Nanobody mutants against a Hemophilus-specific protein

A phenylalanine in a loop, set in a surface otherwise rich in glutamate and aspartate, was the most distinctive residue of this site on the target, a Hemophilus-specific protein from Pasteurellaceae. The binder was a nanobody (VHH). Nothing was measured experimentally: all structures and binding effects were computed predictions.

Target sequence: MSNYVKTELSEQFRIVAVEFDLEDNRIFELGERINAEYEVAYMNGYNWAAFLRAYLSIYRPSLLELLEEDPEAECYYVTYPLSEKSKEKARELKNIIVYLVENEDEILNFIGEHIDNIEWD

Starting nanobody sequence: QVQLQESGGGLVQPGGSLRLSCAASGFTSSLRAWSWVRQAPGEGREWVSDILTIGDRTYYADSVKGRFTIARDNVKNTLYLLMDSLKSDDTAVYYCARSRALNPRLGSPDYWGQGTQVTVSS

Residues were numbered sequentially along each chain, with no antibody numbering scheme. In the starting model, the nanobody's CDR1 loop met target Glu72, Glu74 and Tyr77. CDR2 covered the phenylalanine, target Phe13, and its neighbours Gln12 and Ile15, while CDR3 ran along the target strand from Glu8 to Ser10. Each mutant was made from the baseline, meaning the best design up to that point, and compared with it.

Carrying p.Arg32Tyr in CDR1, the modelled complex appeared less stable than the baseline. Nanobody Arg32 had formed a salt bridge with target Glu72 and rested against Tyr77. The tyrosine mutant could not be placed reliably, so its contacts were unknown, but removing a positive charge from beside an acidic patch was a likely cost. Arg32 was retained.

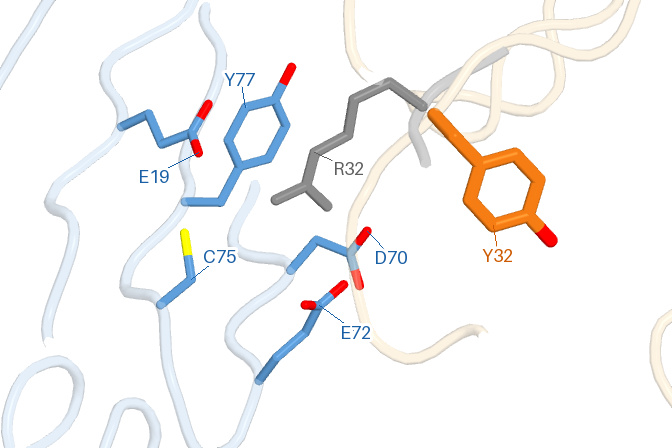
The p.Arg32Tyr mutant laid onto the baseline pose, with the old side chain gray, the new one orange, and target Glu19, Asp70, Glu72 and Tyr77 blue. In every panel, a dashed line is a polar contact in that particular model; the text counts only contacts that most of the models share.

Scoring p.Ala33Val in CDR1 suggested better predicted binding to the target. Nanobody Ala33 had made no consistent contact, whereas valine reached target Phe13, probably filling a small hydrophobic gap beside the ring. Elsewhere, nanobody Arg57 gained hydrogen bonds to the backbone of target Phe13 and Arg14, although other contacts lapsed, including the backbone hydrogen bond from nanobody Leu102 to target Ser10. This mutant became the baseline.

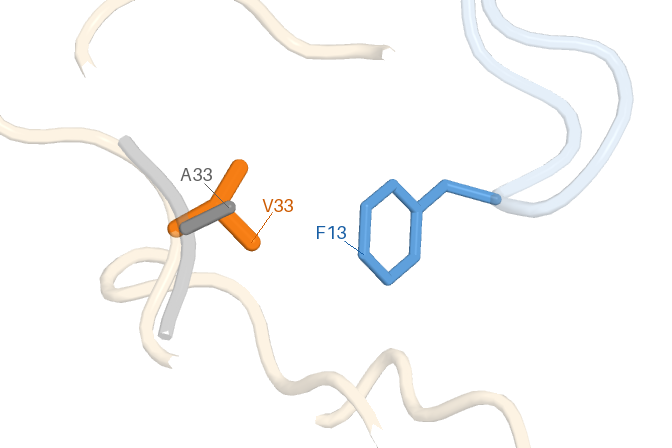
The p.Ala33Val edit beside target Phe13.

The p.Val33Phe mutant's predicted affinity sank far below the baseline. Valine had sat against target Phe13, but with phenylalanine in its place the model settled on no dependable binding arrangement. The space that suited valine better than alanine was presumably too small for an aromatic ring. Val33 stayed in the nanobody.

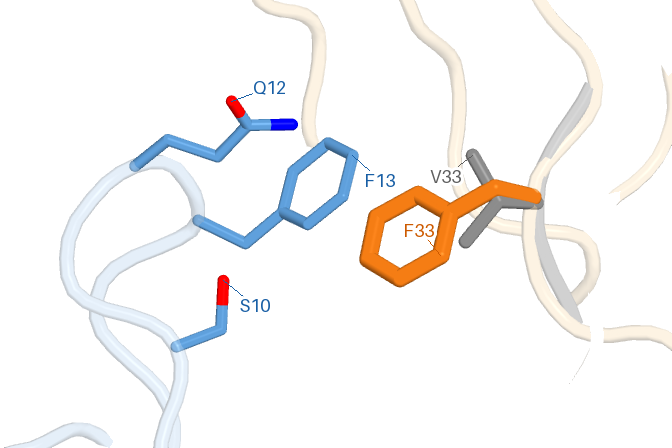
The p.Val33Phe mutant laid onto the baseline pose, near target Ser10, Gln12 and Phe13.

When p.Tyr59Phe was applied in CDR2, binding was expected to persist about unchanged. Either ring lay against target Gln12, which suggested that the tyrosine hydroxyl added little. Nanobody Arg57 lost its hydrogen bonds to the target backbone, while nanobody Ile54 picked up contact with target Thr79, with no clear net effect. The edit was not carried forward.

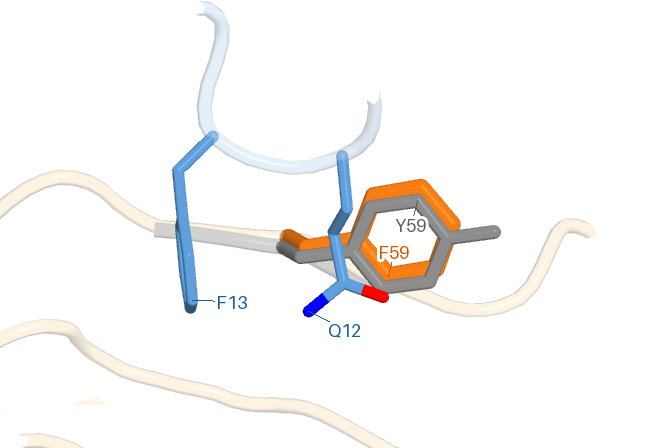
The p.Tyr59Phe edit with target Gln12 and Phe13.

With p.Asn103Tyr in CDR3, the computed complex appeared far less stable than the baseline. Nanobody Asn103 had hydrogen-bonded to the backbone of target Leu9 and nestled against Ser10. No trustworthy placement emerged for the mutant. A short amide can pair closely with a strand's backbone, and a bulky ring probably could neither fit there nor replace that bond. The baseline kept its asparagine.

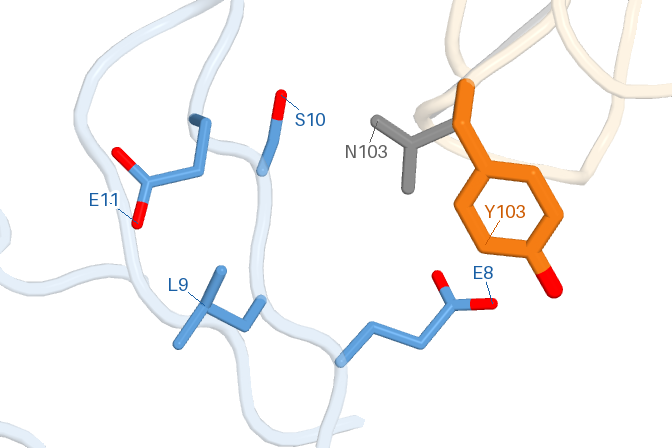
The p.Asn103Tyr edit alongside target Glu8, Leu9, Ser10 and Glu11.

Scoring p.Leu52Ala + p.Arg57Ile, both in CDR2, pointed to better predicted binding. Alanine still touched target Phe13, as leucine had. Isoleucine gave up the arginine's hydrogen bonds to the target backbone but stayed against Phe13 and Ile15, a nonpolar pair suited to a branched hydrocarbon side chain. Nanobody Arg32 also gained a salt bridge with target Glu19, and nanobody Ile54 reached target Tyr77 and Thr79. This mutant alone could not divide the credit between the edits, and both entered the baseline.

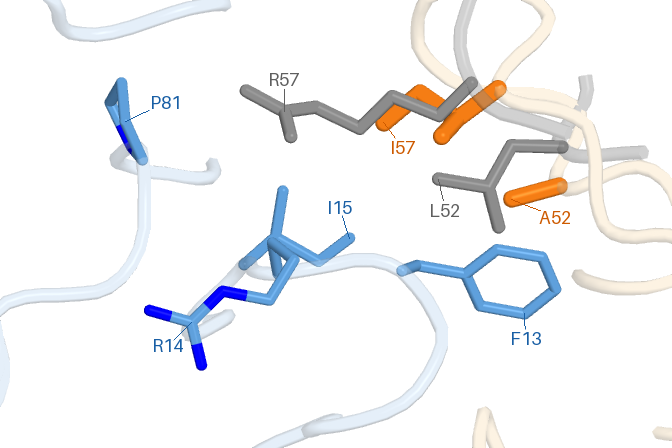
The p.Leu52Ala + p.Arg57Ile edits with target Phe13, Arg14, Ile15 and Pro81.

The p.Ser30Lys mutant's computed affinity rose above the baseline. In CDR1, serine had only grazed target Glu72. Lysine formed salt bridges with target Asp21 and Glu23, lay along Cys75 and made a backbone hydrogen bond with Glu72. Its length and positive charge apparently let it use acidic groups beyond the reach of serine. Lys30 was carried forward in the nanobody.

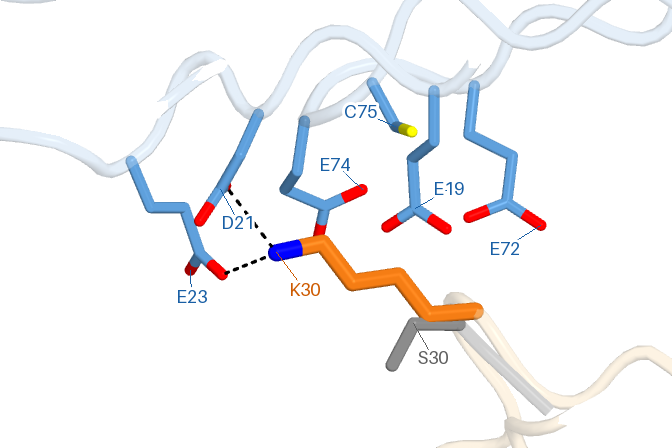
The p.Ser30Lys edit among target Asp21, Glu23, Glu72 and Cys75.

When p.Ala101Ser was applied in CDR3, the hold on the target was predicted to strengthen. Alanine had made only marginal contact with target Glu8, whereas serine hydrogen-bonded to it. Next door, nanobody Leu102 regained its backbone hydrogen bond with target Ser10. A hydroxyl is a natural partner for a carboxylate, and it may have steadied the loop against the strand. This became the new baseline.

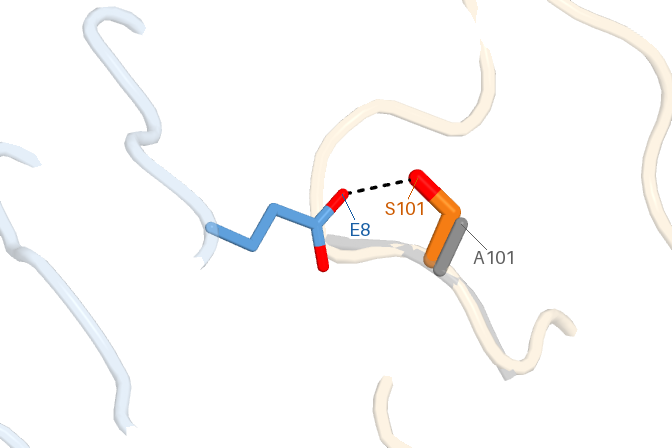
The p.Ala101Ser edit next to target Glu8.

Carrying p.Ser101Thr, the modelled complex appeared about as stable as the baseline. Threonine preserved the hydrogen bond to target Glu8, so the hydroxyl seemed to be the useful feature, with the extra methyl group merely tolerated. Nanobody Ser29 no longer leaned on target Glu74, at no evident cost. Serine was kept at position 101.

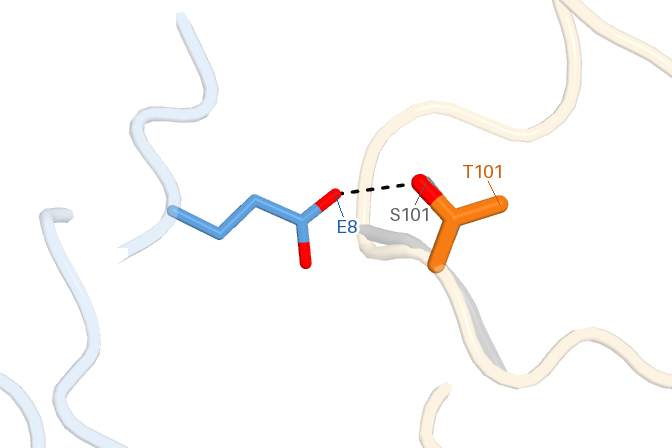
The p.Ser101Thr edit next to target Glu8.

Scoring p.Lys30Arg suggested essentially unchanged binding in the model. Arginine reproduced the lysine's salt bridges with target Asp21 and Glu23, its backbone hydrogen bond with Glu72 and its contact with Cys75. Either long, positively charged side chain therefore seemed to serve this patch. The baseline retained lysine.

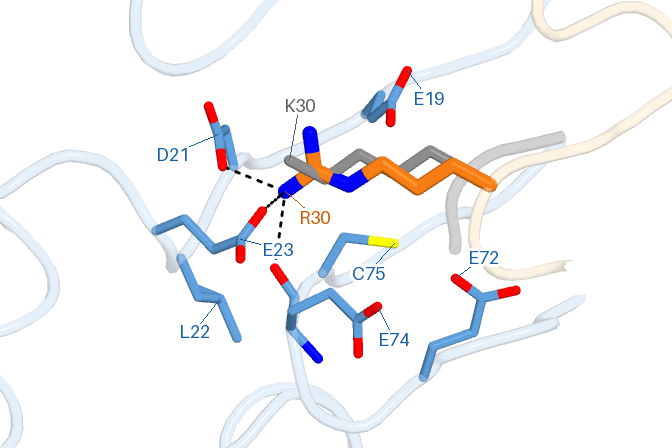
The p.Lys30Arg edit among target Asp21, Glu23, Glu72 and Cys75.

The p.Arg32Leu mutant's predicted affinity fell far below the baseline. Leucine kept the contact with target Tyr77 but could not replace the salt bridges to Glu19 and Glu72. Nanobody Lys30 turned to target Asp70 and Glu72 and let go of Asp21, while nanobody Ser29 lost its hold on target Glu74. Together with the tyrosine mutant, this implied that position 32 depended on charge and that packing alone was insufficient. The edit was dropped.

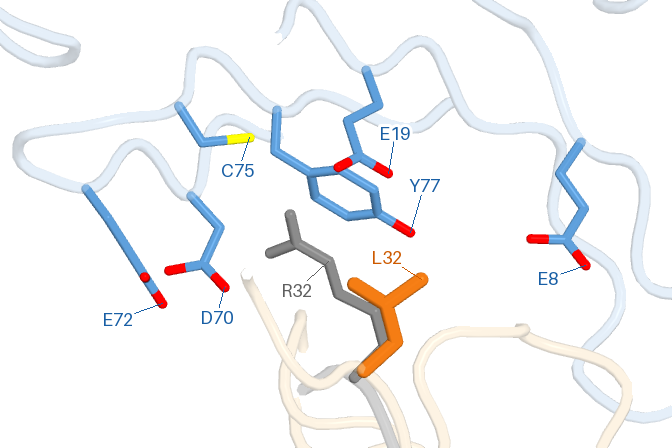
The p.Arg32Leu edit with target Glu19, Asp70, Glu72 and Tyr77.

When p.Tyr59Asp was applied, binding was expected to remain much the same. Aspartate stayed against target Gln12 and added a hydrogen bond to it, while nanobody Arg105 lost its own hydrogen bond to that residue. The exchange may have cancelled out. As with phenylalanine, the position looked permissive, and tyrosine was left in place.

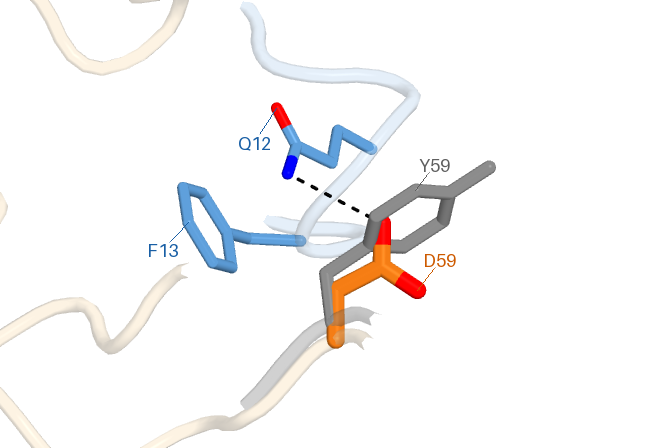
The p.Tyr59Asp edit with target Gln12 and Phe13.

With p.Ala52Leu, the computed complex appeared less stable than the baseline. The restored leucine touched target Ile15 as well as Phe13. However, nanobody Ile54 lost contact with target Tyr77, and nanobody Arg32 traded its salt bridge with target Glu19 for one with Asp70. The larger side chain may have nudged the loops from a better seating. This isolated half of the earlier paired edit and supported alanine, at least alongside nanobody Ile57, so alanine stayed.

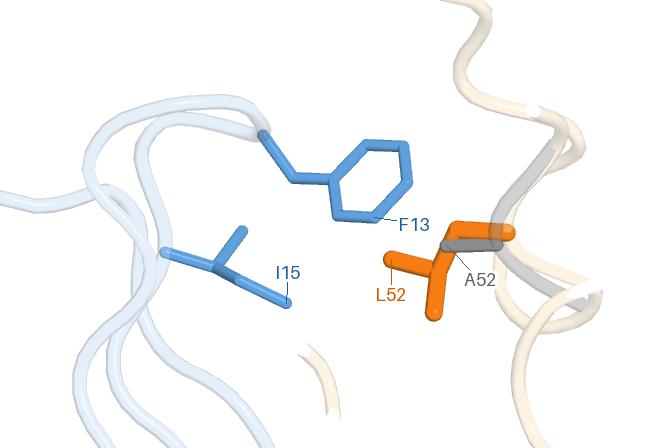
The p.Ala52Leu edit beside target Phe13 and Ile15.

Scoring p.Asn103Leu indicated poorer predicted binding. In this baseline, asparagine had hydrogen-bonded to target Glu8 and to the backbone of Leu9. Leucine still rested on target Ser10 but had no polar group with which to make those bonds. Because the side chains are similar in size, the loss probably reflected the missing amide. Asparagine was retained.

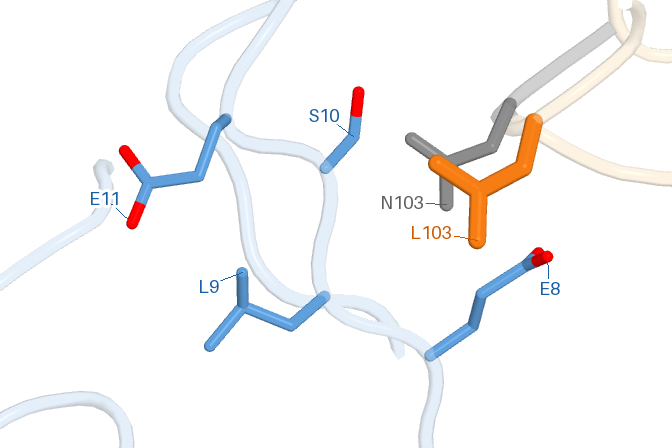
The p.Asn103Leu edit alongside target Glu8, Leu9, Ser10 and Glu11.

The p.Ile54Phe mutant's modelled affinity dropped below the baseline. In CDR2, isoleucine had fitted against target Glu68, Asp70, Tyr77 and Thr79. Phenylalanine kept most of these neighbours but left Glu68 and reached target Ile15, which nanobody Ile57 then no longer touched. The ring perhaps competed for a surface that was already well covered. The edit was not kept.

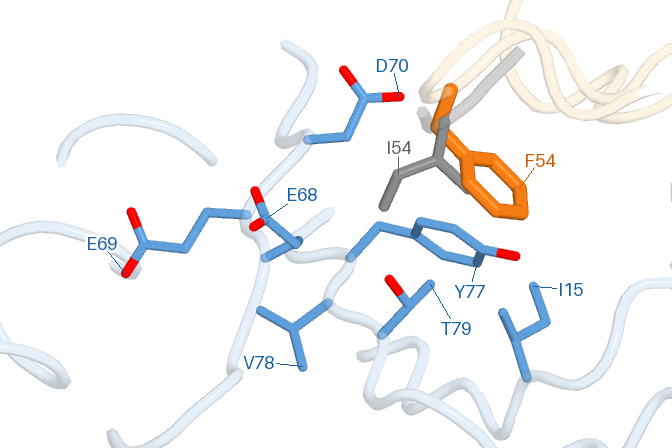
The p.Ile54Phe edit among target Ile15, Glu68, Asp70, Tyr77 and Thr79.

When p.Leu102Tyr was applied in CDR3, binding was predicted to weaken greatly. The backbone hydrogen bonds with target Glu8 and Ser10 survived, and the side chain left Ser10 while extending to Phe13, Ala17, Tyr77 and Thr79. Meanwhile nanobody Ile54 lost target Tyr77, nanobody Ile57 lost target Ile15, and nanobody Arg105 lost its hydrogen bond to target Gln12. Tyrosine seemed to gain its wider reach by crowding out other parts of the binder. Leucine remained.

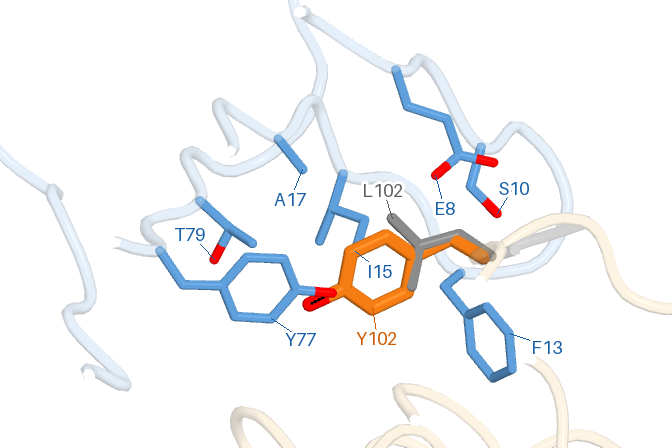
The p.Leu102Tyr edit with target Glu8, Ser10, Phe13, Ile15, Ala17, Tyr77 and Thr79.

Carrying p.Gly55Ser in CDR2, the modelled complex appeared roughly as stable as the baseline. Glycine and serine each only brushed target Glu68, so the added hydroxyl apparently found no useful partner. Glycine was kept.

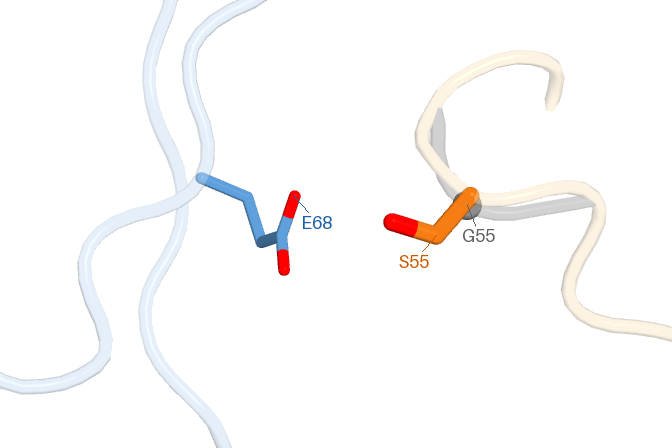
The p.Gly55Ser edit near target Glu68.

The best design overall was the baseline carrying p.Ser30Lys + p.Ala33Val + p.Leu52Ala + p.Arg57Ile + p.Ala101Ser. It was predicted to bind far better than the starting nanobody, and its interface was modelled with confidence.

Final nanobody sequence: QVQLQESGGGLVQPGGSLRLSCAASGFTSKLRVWSWVRQAPGEGREWVSDIATIGDITYYADSVKGRFTIARDNVKNTLYLLMDSLKSDDTAVYYCARSRSLNPRLGSPDYWGQGTQVTVSS

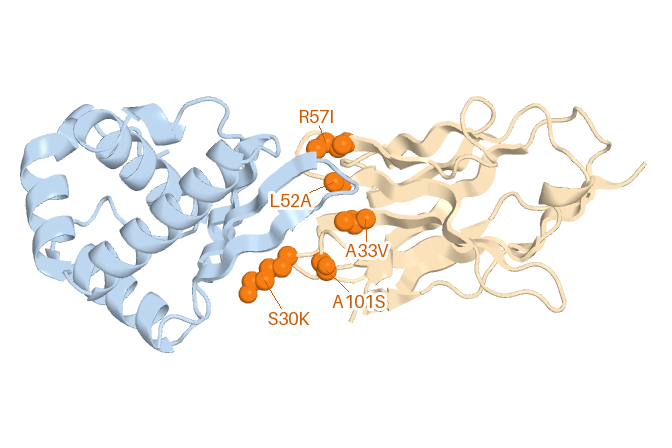
The whole final complex, with the target pale blue, the nanobody pale orange and the side chains that differ from the start as orange spheres.

Taken together, the predictions favored positive charge where CDR1 faced the target's acidic residues. That meant lysine or arginine at nanobody position 30, reaching target Asp21 and Glu23, and arginine at nanobody position 32, bridging target Glu19 and Glu72.

Around target Phe13, Ile15 and Tyr77, they favored small or medium aliphatic side chains: nanobody Val33, Ala52, Ile54 and Leu102. Nanobody Ile57 fitted this pattern, though it was never tested alone. Along the target strand from Glu8 to Ser10, they favored short polar side chains on the nanobody, with serine or threonine at position 101 and asparagine at 103. Nanobody positions 55 and 59 tolerated the edits tried.

The predictions argued against removing the charge at nanobody position 32 or the amide at 103, against leucine at 52, and against aromatic rings at 33, 54, 102 and 103. In these models, the target was best matched by side chains that suited the local chemistry and left room for their neighbours, even where a larger one would have touched more of its surface.